Student: The target is multiubiquitin from Bradyrhizobium erythrophlei, perhaps just one domain of it: MEHLNHENDHGGERREFTIKIAVNGVADEWHHHRITYEEVVALAFPTGPTGGDVRYSVSWTKPDGQEGSLRPGHSIDVVKDMEFDVRNTDKS

The starting binder is a nanobody, numbered sequentially rather than by an antibody scheme: QVQLVESGGGLVQAGGSLRLSCAASGSISNIISMGWYRQAPGKQRELVAVINIVGRTKYADSVEGRSTISSDNAKNTVYLQLSSLKPEDTAVYYCNAKQFYDIDSGRLTGYWGQGTQVTVSS

Co-folded model of the target and the binder:
Amino acid sequence: MEHLNHENDHGGERREFTIKIAVNGVADEWHHHRITYEEVVALAFPTGPTGGDVRYSVSWTKPDGQEGSLRPGHSIDVVKDMEFDVRNTDKS
Amino acid sequence: QVQLVESGGGLVQAGGSLRLSCAASGSISNIISMGWYRQAPGKQRELVAVINIVGRTKYADSVEGRSTISSDNAKNTVYLQLSSLKPEDTAVYYCNAKQFYDIDSGRLTGYWGQGTQVTVSS
Repeated sequence: MEHLNHENDHGGERREFTIKIAVNGVADEWHHHRITYEEVVALAFPTGPTGGDVRYSVSWTKPDGQEGSLRPGHSIDVVKDMEFDVRNTDKS
Repeated sequence: QVQLVESGGGLVQAGGSLRLSCAASGSISNIISMGWYRQAPGKQRELVAVINIVGRTKYADSVEGRSTISSDNAKNTVYLQLSSLKPEDTAVYYCNAKQFYDIDSGRLTGYWGQGTQVTVSS
């Protein structure tokens, strides 16, 4: 039985895959090769808003200067020192 | 739609413990966090504890050190263990879940349980 996270270890398989990232300027770690839009939002806003009428935009920057956006329902490869910017875009 | 069913509330003496449970059912894909809020008479609803899909937890200062939130993802259930209960913990405790219901829009929707009363006598 496990948390919302990955459950038990896999019999000697080590989960030492750790990538340093930043989310909204705060250093963080990621333990998978890919990250989803939803996971980035959960890193940025662990509790989320009290209400349910919030949209988030996610943008990213890699150390080599590449940048772009990450759309809901999509994922992206994570590289060391990748930076994510998550913004609440509601209040229309 | 997500339905949240709370249990475990009741009357306890100060210093006692309770475990609250919240089971989620319905269209539960893309729930990204679940947690507990509470509301005492005449007060605003306040955060107690939350756990999310990346394993992060957050506790209100008033319960940190005497509460633990956990999840059983196989049962789509979160638990709040409260210990060292005080009369000030008396409140209706509400389960909350946040879901990206329409994945294409990025819209985060919140759902609330019916609430369970916790009463701490001195």

Where do they meet?

Tutor: On the target, the site spans a helical stretch from Y37 to L43, strand residues D28 to W30 and V54 to Y56, and loops including F45 to D53. All structures and binding outcomes here are computed, not measured. Replacements are always in the binder, and each design is built on the best so far, called the reference.

Student: Take V54T+R56Y+N96F+R107G. In CDR2, V54 rests on target W30, E39, A42 and L43, and R56 forms a salt bridge with target D28. In CDR3, N96 grazes target T50, and R107 lies against the like-charged target R55. Would binding get stronger?

Tutor: No, it is predicted to weaken greatly, with no reliable pose. Losing a nonpolar contact and a salt bridge together could explain that, though no single replacement can be blamed.

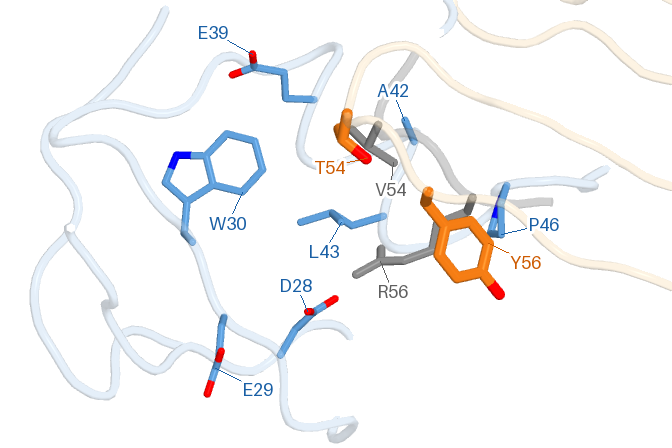
V54T and R56Y near target D28, W30 and L43, with old side chains gray, new ones orange and target residues blue. Dashes in these pictures mark polar contacts in a single prediction; the description keeps to bonds found in a majority of the models.

Student: I53, in CDR2, leans on target E38, E39 and A42. How would I53Q change engagement?

Tutor: Modelled engagement weakens sharply, and the binder has no dependable placement. Glutamates have nonpolar stems, which probably suit isoleucine better than a flexible amide.

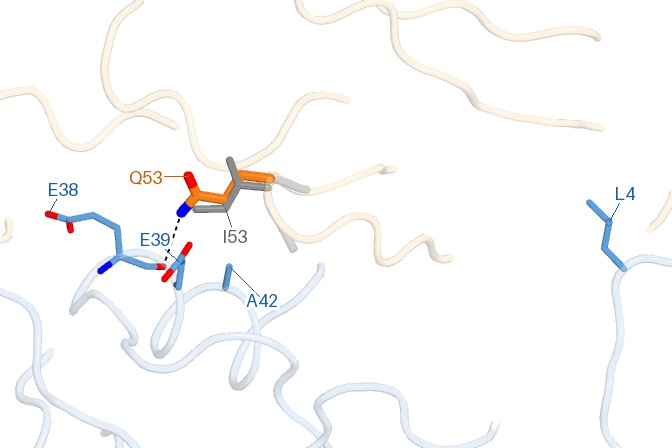
I53Q beside target E38, E39 and A42.

Student: K98, in CDR3, touches target G48 and P49, hydrogen-bonding to the latter's backbone. Is K98Q stronger, weaker or unchanged?

Tutor: Stronger, by prediction, so it becomes the reference. Q98 keeps the bond and contact with P49, while binder R107 gains a salt bridge to target D90. A neutral amide may serve this backbone site without the cost of burying a charge.

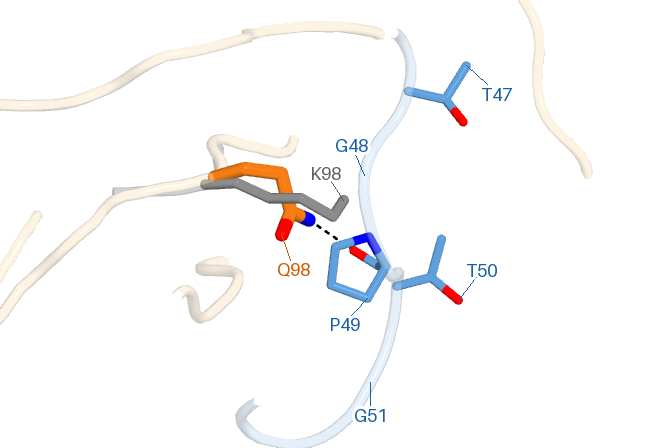
K98Q beside target G48, P49 and T50.

Student: Next is N52T+D102G+R107F+L108R. N52, in CDR2, bonds to the backbone of target A42 and P46. In CDR3, D102 has no steady contact, R107 meets target R55 and D90, and L108 touches target P49, V54 and Y56, pairing backbones with that valine. Does this affect binding at all?

Tutor: Yes, predicted binding strengthens, and all four replacements enter the reference. R108 retains leucine's contacts, adds target G48, and hydrogen-bonds to the backbone of target F45 and P46. F107 lies against target R55 without charge repulsion, T52 trades its predecessor's bonds for packing against target P46, and G102 stays free. Binder R56 also bonds to target E29's backbone, while binder I53 and V54 leave target A42. The new bonds and relieved repulsion plausibly help, but the credit cannot be divided.

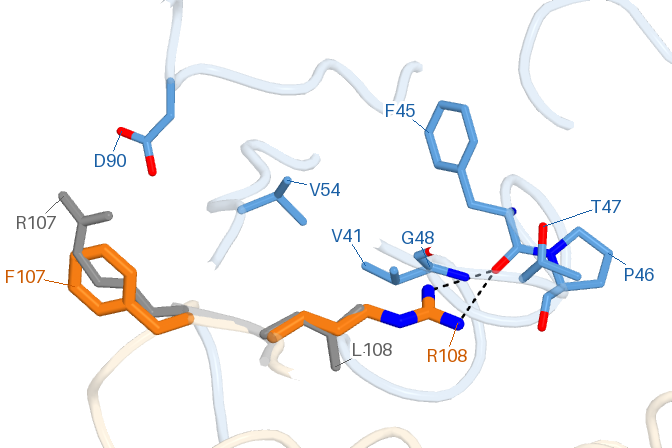
L108R and R107F with target F45, P46, V54 and D90.

Student: Consider I32H+V54K+G106K+R108V. I32, in CDR1, touches target E38, and V54 covers target W30, E39 and L43. G106 skims the surface around target Y56, and R108 makes those backbone bonds. Gain or loss?

Tutor: Seemingly a large loss, with no trustworthy pose predicted. Valine cannot make arginine's side-chain bonds, and lysine may fit poorly at either position.

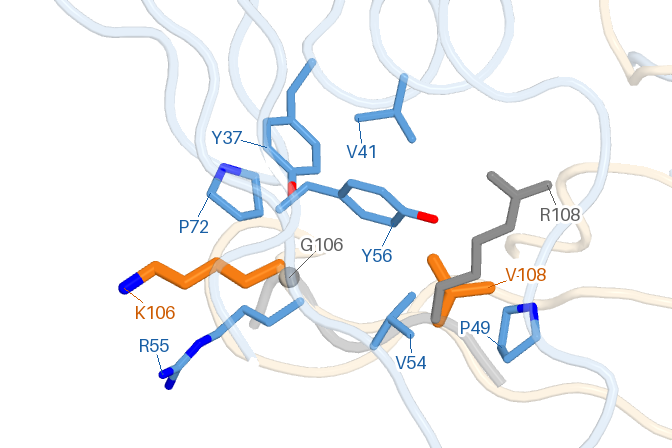
R108V and G106K overlaid on the reference pose, near target P49, V54 and Y56.

Student: I32G+I53L+V54R+R56K alters the residues touching target E38, E39, W30, L43 and D28. Can it out-bind the reference?

Tutor: No, it falls far short in the prediction and finds no convincing pose. I suspect the charge placed against target W30 and L43, though glycine also removes a contact.

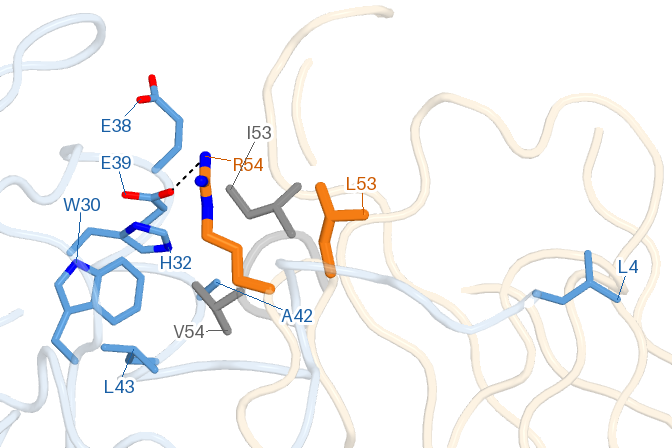
V54R and I53L near target W30, E38, E39 and L43.

Student: T109, in CDR3, hydrogen-bonds to target D53. Would T109V bind more strongly?

Tutor: No, computed binding is much weaker. Valine still touches D53 but cannot bond to it. Since the two side chains are nearly the same shape, the hydroxyl is probably what matters.

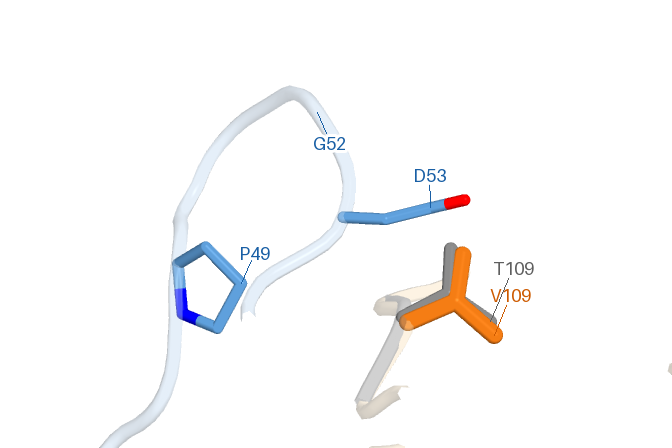
T109V beside target D53.

Student: What would R56H+F100G+D104Y+S105R do to engagement? R56 holds target D28 and E29. In CDR3, F100 nestles among target Y37, E38, V41 and Y56, while D104 and S105 brush target P72.

Tutor: It is expected to weaken greatly, and the pose becomes uncertain. Removing the phenyl ring likely leaves a hollow, and histidine is a poor substitute in a salt bridge.

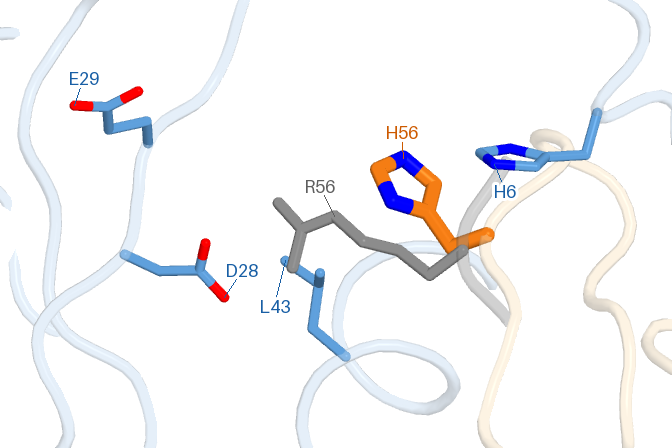
R56H overlaid on the reference pose, near target D28 and E29.

Student: In Q98Y+F107E+R108L+T109V, the old residues contact target G48 and P49, R55, the F45 and P46 backbone, and D53, respectively. Stronger, weaker or unchanged?

Tutor: Much weaker, as modelled. Y98 keeps its backbone bond and adds target T47. E107 pairs with target K91 but sits near the like-charged target D53. L108 loses the bonds to F45 and P46, and V109 loses the bond to D53. T109V is costly alone, so the others' effects are unclear.

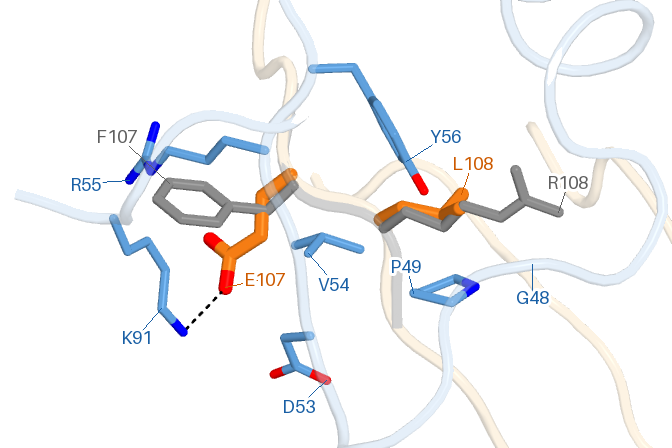
R108L and F107E with target D53, R55, Y56 and K91.

Student: I28, in CDR1, has no lasting target contact. Does I28T do anything?

Tutor: Yes, it weakens predicted binding. Threonine makes no steady contact either, so the interface offers no explanation.

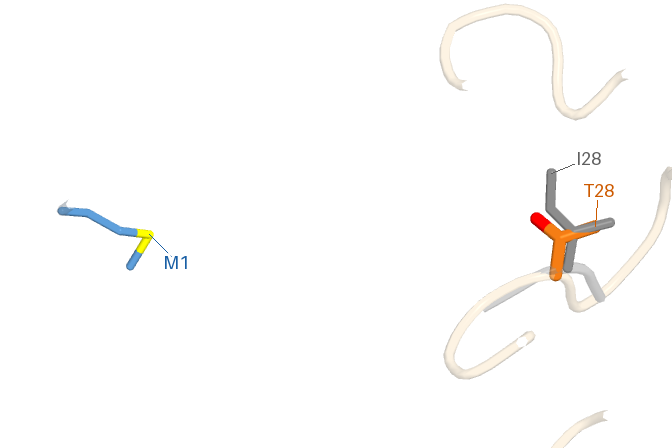
I28T with target M1.

Student: D104 only brushes target P72 and H74. Is D104V a gain or a loss?

Tutor: A large computed loss. Valine still brushes P72, and such faint contacts don't account for the drop. Aspartate may help shape CDR3.

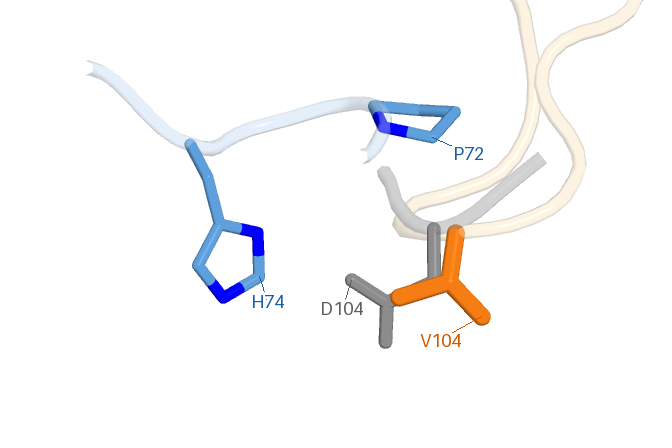
D104V near target P72 and H74.

Student: Can S33F+I51H+V54I+D104G beat the reference? S33 grazes target P46, I51 has no steady contact, V54 covers target W30, E39 and L43, and D104 is at the rim.

Tutor: No, it is predicted to fall far behind, with no settled pose. Phenylalanine might crowd the target's loop, but any of these replacements could contribute.

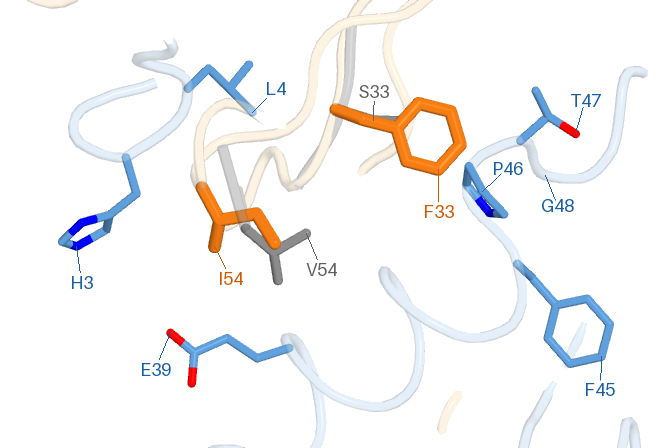
V54I and S33F overlaid on the reference pose, near target E39, F45 and P46.

Student: Would M34Y+I53N+R56H+Y101K strengthen binding? M34 makes no steady contact, I53 touches target E38 and E39, R56 holds target D28 and E29, and Y101, in CDR3, hydrogen-bonds to target D53.

Tutor: No, modelled binding drops steeply and no pose is credible. Disturbing contacts in both CDR2 and CDR3 is a likely cause.

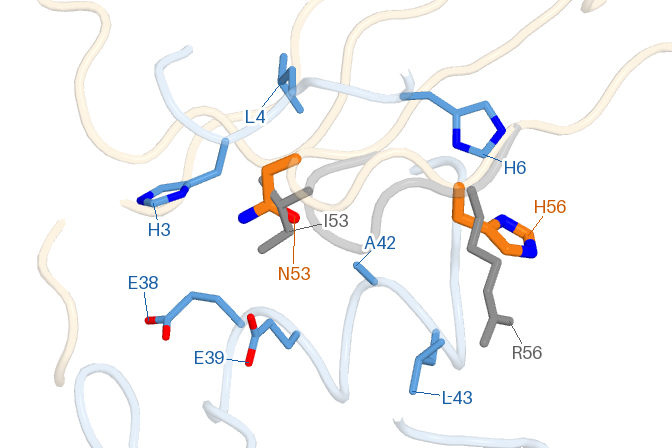
R56H and I53N overlaid on the reference pose, near target E38, E39 and L43.

Student: S29, in CDR1, has no regular partner on the target. How would S29K change engagement?

Tutor: It weakens it, according to the prediction. Lysine finds no partner either, and binder S105 gains a backbone bond to target R55, so the contacts leave this unexplained.

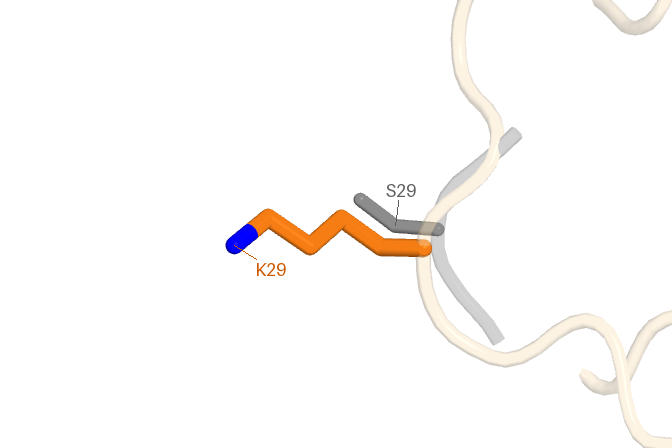
S29K, with no target residue close enough to draw.

Student: T52 sits against target P46. Where does T52M belong: stronger, weaker or unchanged?

Tutor: Predicted to be far weaker. Methionine still touches P46, but binder I32 and I53 lose target E38, and binder V50 loses target T47. The longer side chain probably props the surfaces apart.

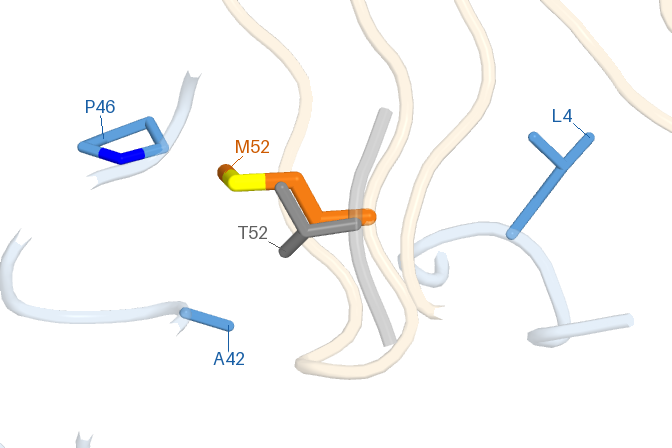
T52M near target A42 and P46.

Student: Does I53S, at the contact with target E38 and E39, make any difference?

Tutor: Yes, expected binding weakens greatly. Serine leaves both glutamates and just grazes target A42. Binder I32 and V54 now reach A42, and binder S33 bonds to target P46's backbone, apparently without making up for the lost nonpolar bulk.

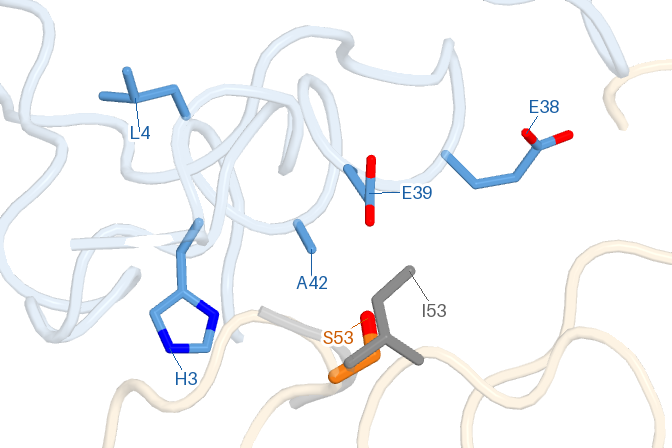
I53S near target E38, E39 and A42.

Student: Is I51L+I53L+G55S+Q98H a gain or a loss? I51 and G55 lack steady contacts, I53 rests on those glutamates, and Q98 touches target G48 and bonds to target P49's backbone.

Tutor: Seemingly a loss in predicted binding, though less severe than I53S or I53Q. L53 keeps both glutamate contacts, L51 stays free, and S55 skims target N8. H98 shifts to target T47 and T50 and gives up the backbone bond, which may contribute.

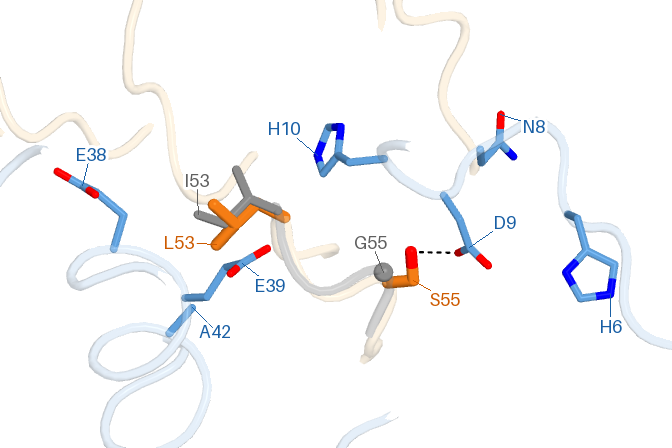
I53L and G55S near target N8, E38 and E39.

Student: R108 bonds to the backbone of target F45, P46 and V54 and lies along target G48, P49 and Y56. Can R108D outdo the reference?

Tutor: No, it falls far short computationally, without a reliable pose. Leucine here still allows a pose, so the trouble probably goes beyond lost bonds: a short acidic group suits neither backbone carbonyls nor nonpolar neighbors.

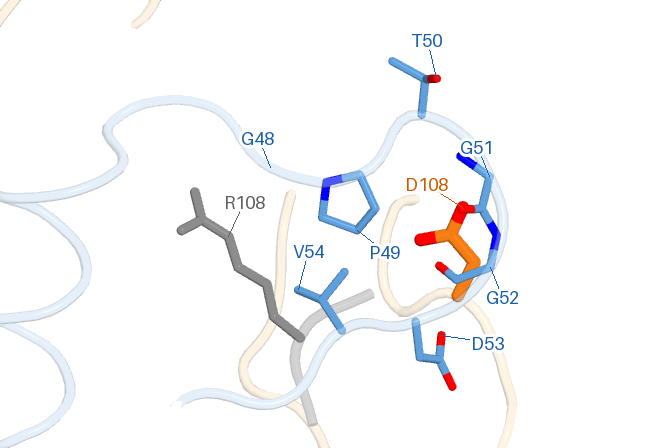
R108D overlaid on the reference pose, near target P49, D53 and V54.

Student: R56 forms a salt bridge with target D28 and bonds to target E29's backbone. Would R56M bind more strongly?

Tutor: No, predicted binding weakens. Methionine settles against target L43 and P46 instead, and binder V54 regains target A42. That packing seems to repay only part of the lost polar bonding.

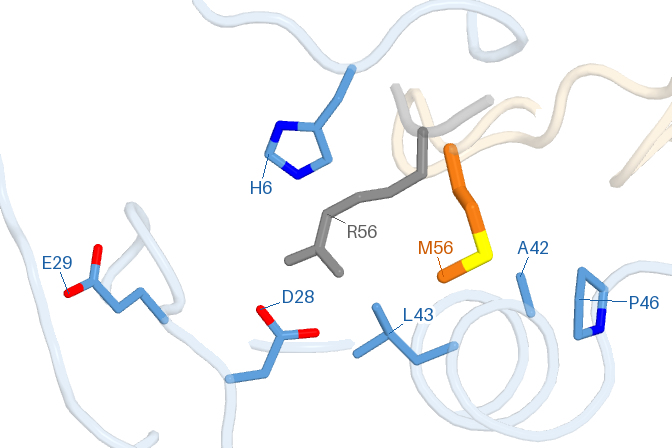
R56M with target D28, E29, L43 and P46.

Student: Which design is best overall?

Tutor: The one carrying N52T+K98Q+D102G+R107F+L108R, predicted to bind far better than the start, with a confidently modelled interface: QVQLVESGGGLVQAGGSLRLSCAASGSISNIISMGWYRQAPGKQRELVAVITIVGRTKYADSVEGRSTISSDNAKNTVYLQLSSLKPEDTAVYYCNAQQFYGIDSGFRTGYWGQGTQVTVSS

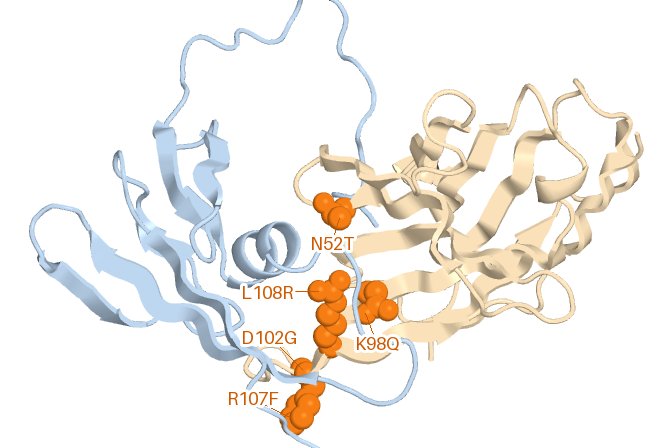
The final complex, with the target pale blue, the binder pale orange and changed side chains as orange spheres.

Student: So what does this target want from a binder?

Tutor: The predictions favor nonpolar cover for its helix and hydrogen bonds to its loop and strands. In the binder's CDR2, that means a compact residue at 52, a bulky aliphatic one at 53, and arginine at 56 for target D28. In CDR3, it means glutamine at 98 for target P49's backbone, threonine at 109 for target D53, and arginine at 108 reaching the backbone of target F45 and P46.

Binder V54 against target W30 and L43, F100 among target Y37, V41 and Y56, Y101 at target D53, and F107 against target R55 also carry the modelled interface, though none is tested alone.

The predictions argue against a long side chain at binder position 52, polar ones at 53, an acid at 108, and removing the hydroxyl at 109. They also favor keeping binder I28, S29 and D104, since replacing even these scarcely contacting residues lowers computed binding.